# A nanobody against a putative 2-iminobutanoate/2-iminopropanoate deaminase

How does a binder grip a surface where acidic, basic and greasy side chains lie side by side? Burying nonpolar groups usually pays, but a charge stripped of water needs a partner in return. The helices and loops of this site on a putative 2-iminobutanoate/2-iminopropanoate deaminase pose that problem to a nanobody. Nothing here comes from experiment: the structures and the effects on binding are all computed predictions.

Target sequence: MVFLSGCIPLVPETMKVIEGGIEEQTRQAFRNFQAVLKASGCTTNDVVKTTVFLQSLGDFGKVNEIYAEIFGEHKPARSCVEVAKLPLGVLFEIEGIAVRK

Starting nanobody: QVQLVESGGGLVQAGGSLKVSCAASGRADDLKVAAWFRQAPGKEREFVSGITWRGRTKYADSVKGRFTISRDNTKNTVSLQMDSLKPEDTAVYYCAAEQFIFEDLDLEEEYDYWGQGTQVTVSS

Backbone model:
């Protein structure tokens, strides 16, 4: 069982939040999330649970489009919540649990 | 592990058509992106076309309007229909695939799995 720490939209090379709005931030956070999965010997199909943190639930539609592309036909159990504030003022954070097969 | 096998290459006259296919096996259901690259003798390998599991596609400018990429998720196959072939399309065509989504489908370094290639030869 692999516990995936919260991934936020930091650019790994600079350690700065990626420029742009929710779409750019969500994609960067997912690039980070996928990199952790790969380093753990997992794919997105191995993920059994996600928790998505949003600065605004108004962004849910755009976030969900990207999320669905990332996970494909695999649908991990998901919680999605709006929060008062995320680290560094980011708009999106994702954490998860994977089971290596 | 994912294994990729190309088929369908061959000799065709200029102006003709050919379809190459790529069959994936192993953990092939995890594949999110597939692409075709090609390498002509004495040249670097170049992007031809890519496709995501949802059907988002990209084409190199040199093949737009002539080539069509498609995938069959139930058979884990990716195909490239090549029409209006030119001698400069002569190359070994390689299937590539990746288990993670990325945005720029032409980035060769993003693909972890590669086939051994199939020869396409277009004669004058």
């Amino acid at each position: 069982m692999v516990f995936l720490s919260g991934c936020i939209p930091l650019v790994p090379e600079t350690m700065k939040v990626i420029e742009g709005g929710i779409e750019e931030q969500t994609r960067q956070a997912f690039r980070n999330f996928q990199a952790v999965l790969k380093a753990s010997g997992c794919t997105t199909n191995d993920v059994v649970k996600t928790t998505v943190f949003l600065q605004s639930l108004g962004d849910f539609g755009k976030v969900n489009e990207i999320y669905a592309e990332i996970f494909g036909e695999h649908k991990p159990a998901r919680s999605c919540v709006e929060v008062a504030k995320l680290p560094l003022g980011v708009l999106f954070e994702i954490e998860g649990i994977a089971v290596r097969k | 592990q994912v294994q990729l096998v190309e088929s369908g290459g061959g000799l065709v006259q200029a102006g003709g058509s050919l379809k190459v296919s790529c069959a994936a096996s192993g953990r092939a259901d995890d594949l999110k992106v597939a692409a075709w690259f090609r390498q002509a003798p004495g040249k670097e390998r170049e992007f031809v076309s890519g496709i995501t599991w949802r059907g988002r596609t990209k084409y190199a400018d040199s093949v737009k309007g002539r080539f069509t990429i498609s995938r069959d998720n139930t058979k884990n196959t990716v195909s490239l229909q090549m029409d209006s072939l030119k001698p400069e399309d002569t190359a070994v065509y390689y299937c590539a695939a990746e288990q993670f989504i990325f945005e720029d489908l032409d980035l060769e370094e993003e693909y972890d799995y590669w086939g051994q290639g199939t020869q396409v030869t277009v004669s004058s």

Numbering is sequential along each chain and follows no antibody scheme. All swaps are in the binder, and each variant is built on and compared with the incumbent, the best design so far.

## The three binding loops

What does D29S/R56K/I101F do to the starting design? It is predicted to be beneficial. In CDR3, the binder's Phe101 keeps the isoleucine's backbone hydrogen bond to target Gln34 and its packing against Glu69 and Ile70, which a ring may cover more fully. Position 29 in CDR1 still only grazes target Asn45, while Lys56 in CDR2 gives up a salt bridge to target Glu69. No swap can be credited alone, and all three enter the incumbent.

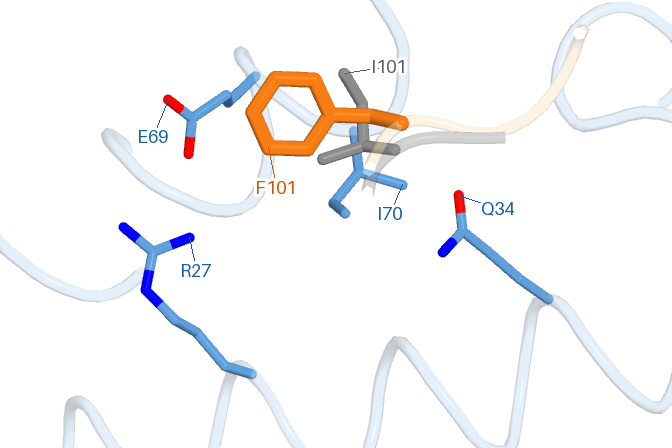
I101F beside target Gln34, Glu69 and Ile70, with the old side chain in gray, the new one in orange and target residues in blue. Each close-up shows one of several predicted models, with close polar atoms joined by dashes; a bond that most other predictions lack is treated as absent in the text.

How does R27L/W53F/F101L fare? It is computed to be strongly unfavorable, and no reliable binding mode emerges. In the incumbent, binder Arg27 pairs with target Asp46, Trp53 hydrogen-bonds to the backbone of target Glu69, and Phe101 rests on target Ile70. Leucine has no charge and phenylalanine lacks the indole NH, so several supports may fail together.

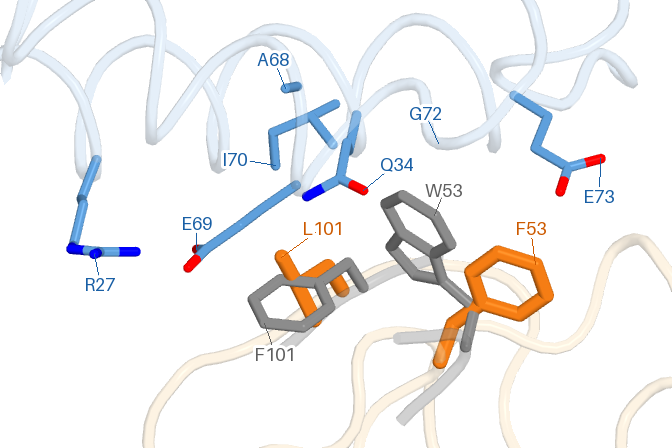
F101L and W53F near target Gln34, Glu69, Ile70 and Gly72.

What follows from R54K/F100N? The pair is predicted to be very harmful. The binder's Phe100 lies against target Gln34, Leu37, Lys38, Thr43 and Thr44, whereas the small, polar asparagine retains only Gln34. Binder Arg54 has just a faint contact with target Glu69 to lose, so the uncovered patch is the likelier cause.

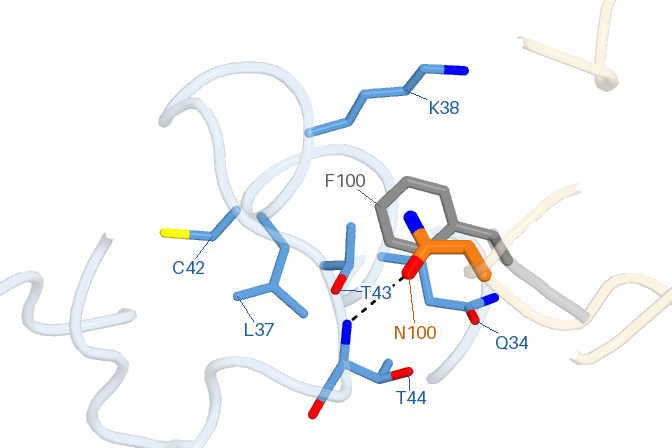
F100N facing target Gln34, Leu37, Lys38, Thr43 and Thr44.

What about two tyrosines in CDR1, R27Y/K32Y? The variant is predicted to be severely deleterious, and its position on the target becomes uncertain. Tyrosine cannot reproduce binder Arg27's salt bridge to target Asp46. It also replaces the flexible Lys32, which hydrogen-bonds to target Asn45 and lies along Phe71 and Gly72. Either change could be responsible.

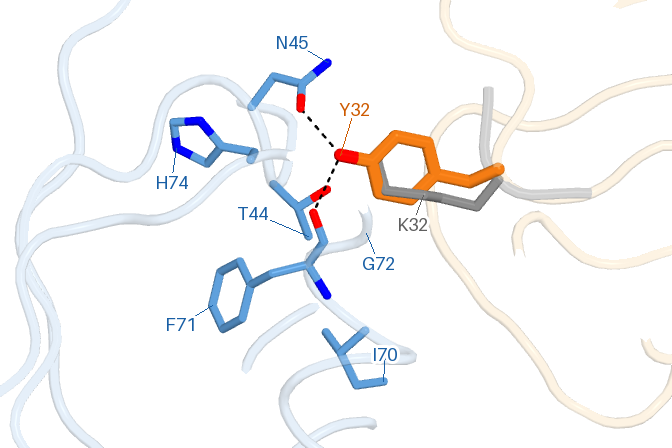
K32Y near target Asn45, Phe71 and Gly72.

## CDR3 and the target's helices

Where does L31I/E103W lead? It is computed to be favorable. The binder's Glu103 forms a salt bridge with the target's Arg27. Tryptophan trades that for packing against target Arg27, Arg31, Ile66 and Ile70, plus a hydrogen bond to Glu69. An indole suits such a mixture of arginines and nonpolar groups, which plausibly explains the gain, although the accompanying swap at binder position 31, out of steady contact, may contribute. Both are carried forward.

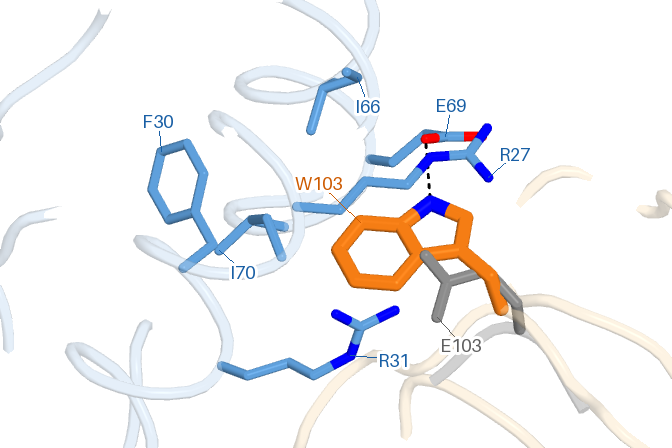
E103W among target Arg27, Arg31, Ile66, Glu69 and Ile70.

What is the effect of F100L/D112F, both in CDR3? The prediction is strongly deleterious. Binder Leu100 still meets target Gln34 and Lys38 but loses the phenylalanine's contact with Thr43. Binder Phe112 only brushes target Lys38, with which the aspartate forms a salt bridge. Less packing and a lost charge partner probably both matter.

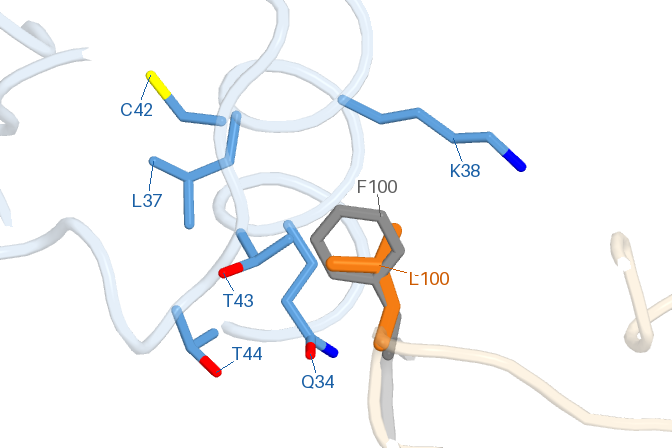
F100L beside target Gln34, Lys38 and Thr43.

How does S29D/F101Y/W103E compare with the incumbent? It is predicted to be harmful. Binder Asp29 gains a backbone hydrogen bond to target Asn45, and Tyr101 adds a hydrogen bond to target Glu69. Binder Glu103 forms salt bridges with target Arg27 and Arg31 but loses the tryptophan's packing on Ile66 and Ile70. The new polar contacts, which must compete with water, seem not to repay that loss.

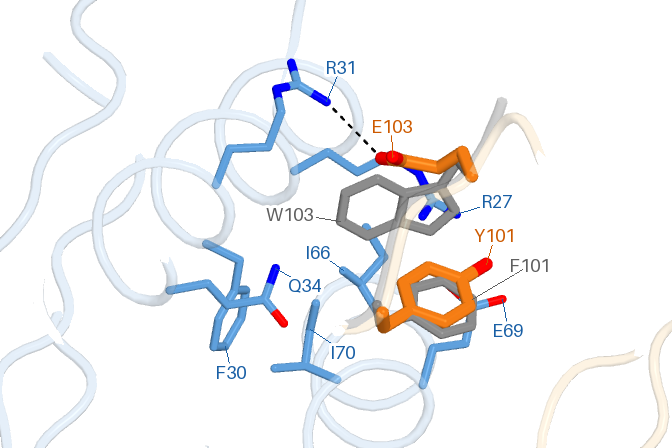
W103E and F101Y with target Arg27, Arg31, Ile66, Glu69 and Ile70.

What happens with R27K/D30E/F101G? It is computed to be highly unfavorable, with no dependable placement of the nanobody. The CDR1 swaps conserve charge but change the reach of binder Arg27, paired with target Asp46, and binder Asp30, hydrogen-bonded to target Thr43 and Asn45. Glycine removes the ring resting on target Glu69 and Ile70 and may loosen CDR3. The three effects cannot be separated.

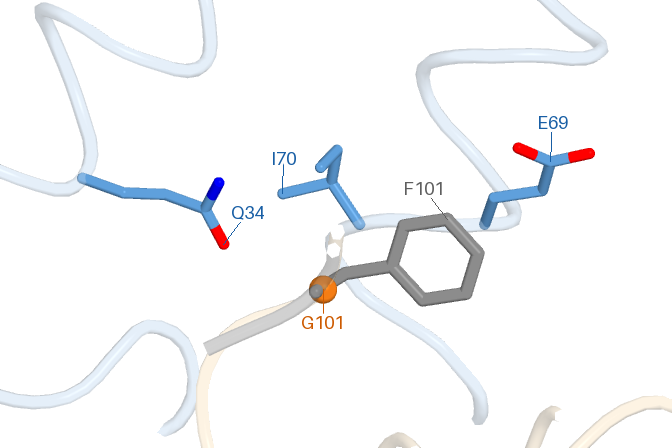
F101G opposite target Gln34, Glu69 and Ile70.

What does F100Y/F101W/D112N bring? This combination is predicted to be deleterious. Binder Tyr100 keeps its packing and adds a hydrogen bond to the backbone of target Cys42, while Trp101 preserves the phenylalanine's contacts. However, the uncharged Asn112 cannot form the salt bridge to target Lys38, and binder Trp103 loses target Ile66. Those losses may outweigh the added bonding.

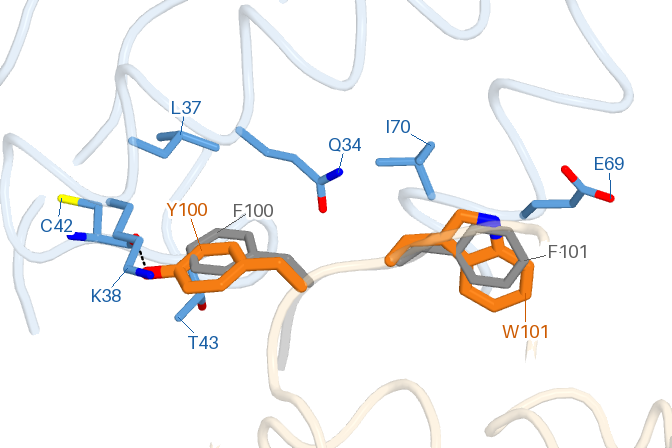
F100Y and F101W near target Gln34, Lys38, Cys42, Glu69 and Ile70.

And R27S/F101D? It is predicted to be extremely harmful, leaving no trustworthy model of the complex. Serine cannot replace binder Arg27's charge pairing with target Asp46. Aspartate puts a negative charge where binder Phe101 packs against target Ile70 and the acidic Glu69, which probably costs packing and adds repulsion. Every variant so far that replaces binder Arg27 has an uncertain binding mode, though none changes it alone.

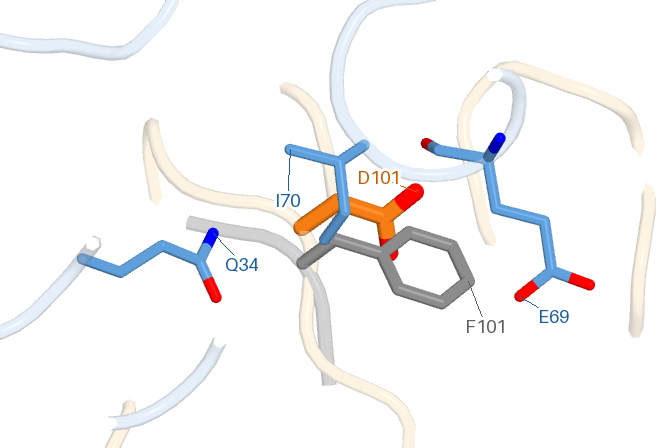
F101D near target Gln34, Glu69 and Ile70.

How does the interface respond to S29A/Q99N/F101W? The variant is computed to be unfavorable. Binder Ala29 grazes target Asn45 as serine does, but the shorter Asn99 loses most of glutamine's contact with target Thr43. Binder Trp101 again keeps its local contacts, and again Trp103 loses target Ile66. That repetition suggests a larger ring at position 101 disturbs its neighbor.

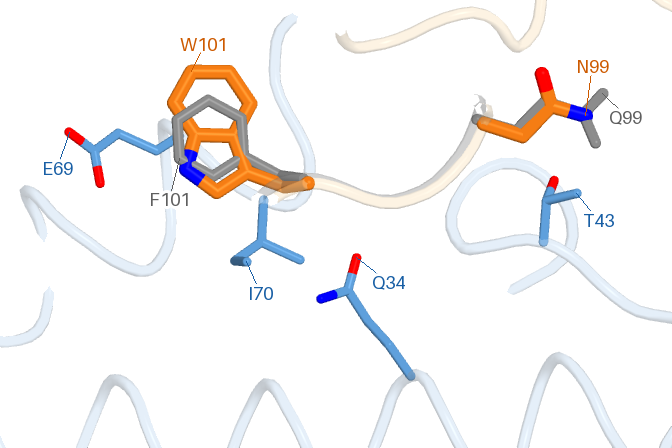
F101W and Q99N with target Gln34, Thr43, Glu69 and Ile70.

## Around target Thr43 and Asn45

What comes of D30S/K32A in CDR1? It is predicted to be strongly deleterious. The binder's Asp30 hydrogen-bonds to target Thr43 and Asn45, and its Lys32 also bonds to Asn45. Serine makes only glancing contact and alanine makes no steady contact, while binder Gln99 slips off Thr43. This polar patch apparently needs partners long enough to reach it.

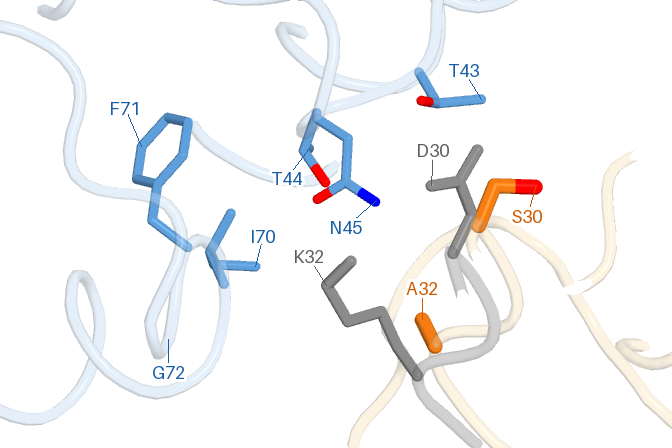
D30S and K32A near target Thr43, Thr44 and Asn45.

What does S29M/F100L do? The pair is predicted to be harmful. Binder Met29 only skims target Asn45, like the serine, and Leu100 keeps contact with target Gln34, Lys38 and Thr43. The contacts thus offer no clear explanation, though leucine may fit less snugly than a flat ring. The penalty is smaller than for F100L/D112F, hinting that binder Asp112 is valuable.

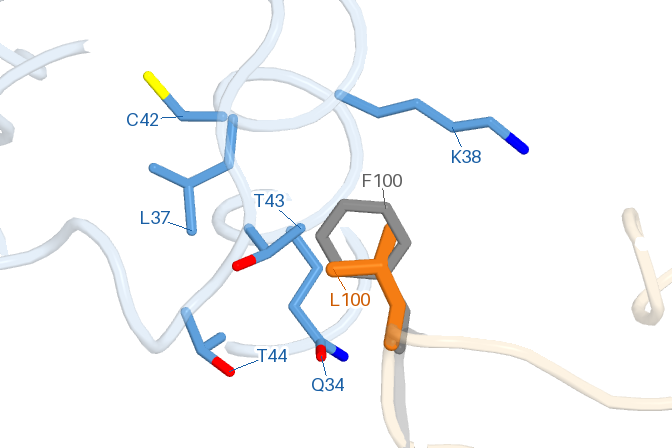
F100L against target Gln34, Lys38 and Thr43.

How do the aliphatic swaps D30V/W103L perform? They are computed to be very unfavorable. Valine's side chain cannot replace binder Asp30's hydrogen bonds to target Thr43 and Asn45. Binder Leu103 touches the target's Arg27 but loses Arg31, Ile66, Ile70 and the hydrogen bond to Glu69. Nonpolar character alone seems a poor substitute for the right reach and bonding groups.

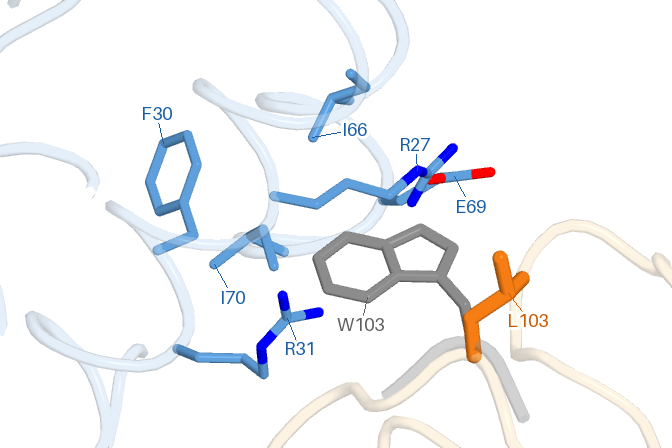
W103L facing target Arg27, Arg31, Ile66, Glu69 and Ile70.

What is the result of K32Y/F100H? It is predicted to be highly deleterious. Binder Tyr32 keeps a hydrogen bond to target Asn45 and packs against it and Thr44. Binder His100 bonds to the backbone of target Cys42 but loses packing on Gln34. The contacts only partly explain so large a penalty; the lost lysine charge or the smaller, more polar ring may contribute.

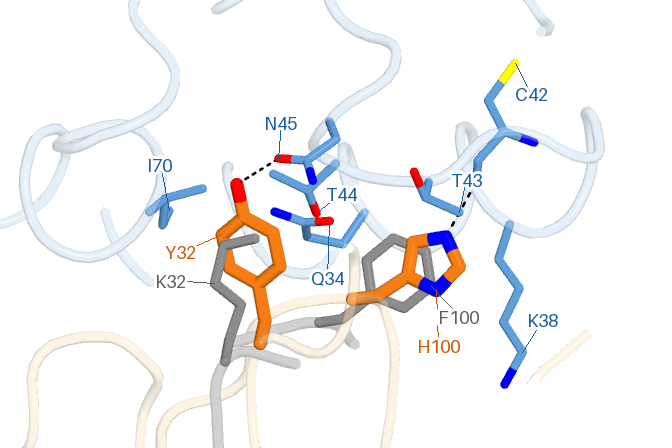
F100H and K32Y near target Gln34, Lys38, Cys42, Thr44 and Asn45.

## CDR2 and its surroundings

How does R54S/W103E turn out? It is predicted to be neutral, and the incumbent stays. Binder Ser54 gives up the arginine's salt bridge to target Glu65. Binder Glu103 pairs with the target's Arg27, but loses the indole's broad packing and sits near the like charges of target Glu23 and Glu69. Meanwhile, binder Trp53 gains contact with target Glu73, and Phe100 with Thr44. A benefit from one swap may be canceling a cost from the other.

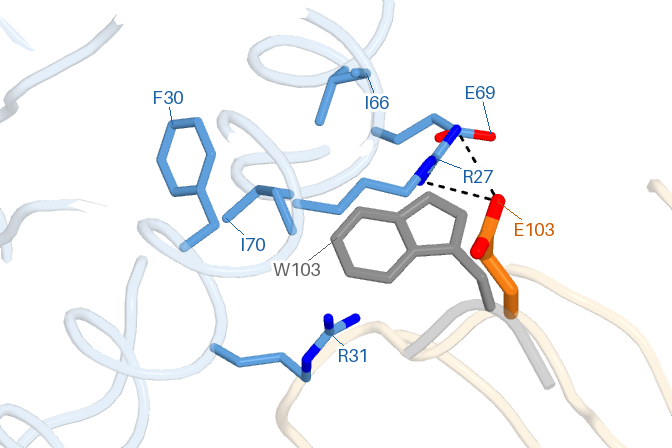
W103E near target Arg27, Arg31, Ile66, Glu69 and Ile70.

What about A34S/R54S? This variant is predicted to be helpful. Binder position 34 has no steady target contact before or after, and Ser54 again loses the salt bridge to target Glu65. The neighboring Trp53 again gains packing on target Glu73, so removing the long arginine may let CDR2 settle. That contact also appears with the unfavorable D30V/W103L, so it is no guarantee, and neither serine is tested alone. Both join the incumbent.

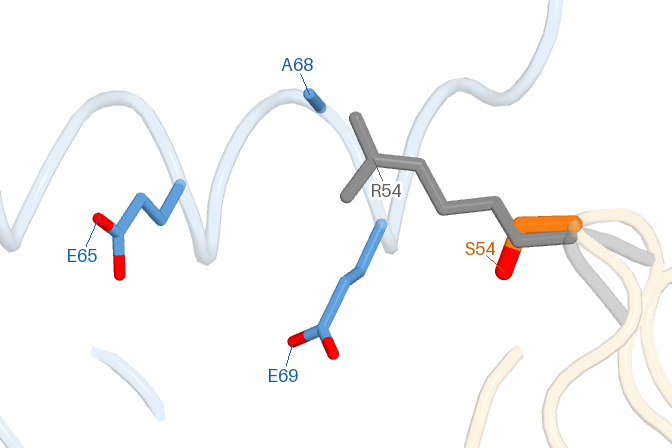
R54S beside target Glu65, Ala68 and Glu69.

## The contacts flanking target Lys38 and Asn45

What do the adjacent swaps Q99M/F100I do? They are computed to be strongly unfavorable. Binder Met99 packs on target Thr43 as glutamine does, but Ile100 loses the ring's contacts with target Leu37 and Thr43. Binder Asp30 also loses its hold on Thr43, and Trp53 leaves target Glu73. A short, branched side chain may cover this patch poorly enough to shift the other loops.

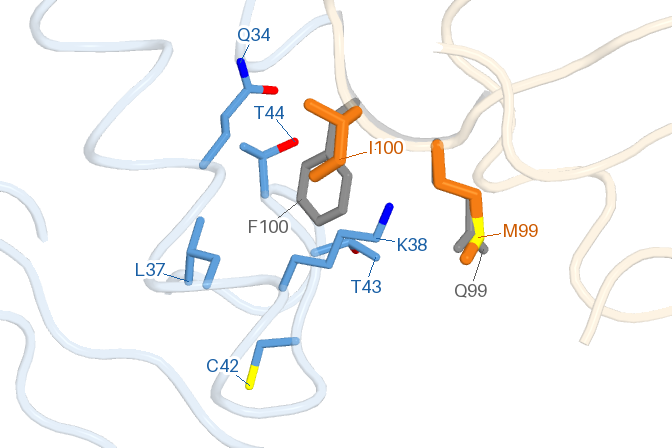
F100I and Q99M with target Gln34, Leu37, Lys38 and Thr43.

How does K32I/D112E fare? It is predicted to be severely harmful. Binder Glu112 preserves the salt bridge to target Lys38, but Ile32 loses the lysine's hydrogen bond to target Asn45 and merely brushes Glu69, Ile70 and Gly72. Binder Trp53 also loses packing on target Glu69, and Phe100 on Leu37. The lysine's removal is the likelier cause, although the longer acid could shift CDR3.

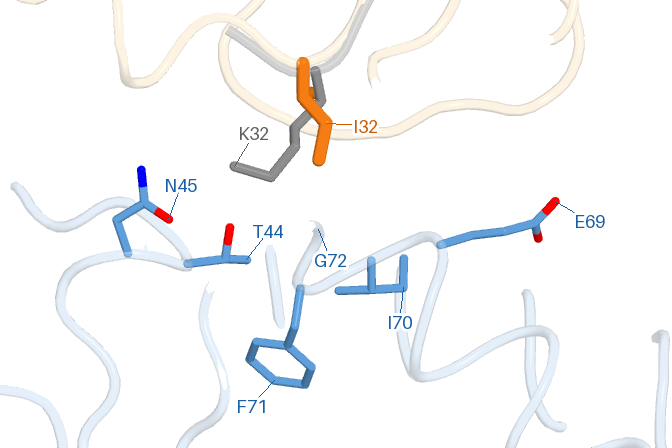
K32I near target Asn45, Glu69, Ile70 and Gly72.

## The assembled interface

The best design overall carries D29S/L31I/A34S/R54S/R56K/I101F/E103W. It is predicted to be a large improvement on the starting nanobody, and its interface is modelled with confidence.

Final nanobody: QVQLVESGGGLVQAGGSLKVSCAASGRASDIKVSAWFRQAPGKEREFVSGITWSGKTKYADSVKGRFTISRDNTKNTVSLQMDSLKPEDTAVYYCAAEQFFFWDLDLEEEYDYWGQGTQVTVSS

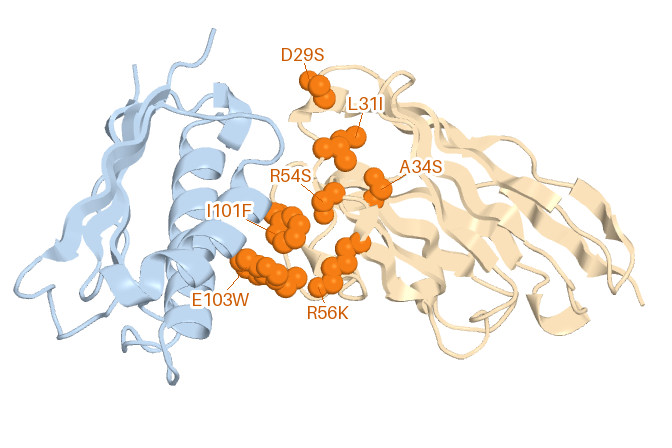
The whole final complex, with the target in pale blue, the binder in pale orange and the side chains that differ from the start as orange spheres.

## What this target wants from a binder

The predictions favor an aromatic CDR3 supported by precisely placed polar contacts, although each preference is inferred from combined swaps. Binder Phe100 covers target Gln34, Leu37, Lys38 and Thr43. Binder Phe101 lies on target Glu69 and Ile70, with its backbone bonded to Gln34. Binder Trp103 spans the target's Arg27, Arg31, Ile66 and Ile70 and hydrogen-bonds to Glu69. In CDR2, Trp53 offers both packing and a hydrogen bond to the backbone of target Glu69.

Around these rings, the predictions favor keeping binder Arg27 opposite target Asp46 and binder Asp112 opposite target Lys38. The polar patch at target Thr43 and Asn45 is best served by the binder's Asp30, Lys32 and Gln99.

They argue against smaller or more polar side chains at binder positions 100 and 101, extra bulk at 101, and stripping the polar groups from CDR1. Salt bridges are not all worth keeping: those from binder positions 54, 56 and 103 disappear in variants predicted to bind better.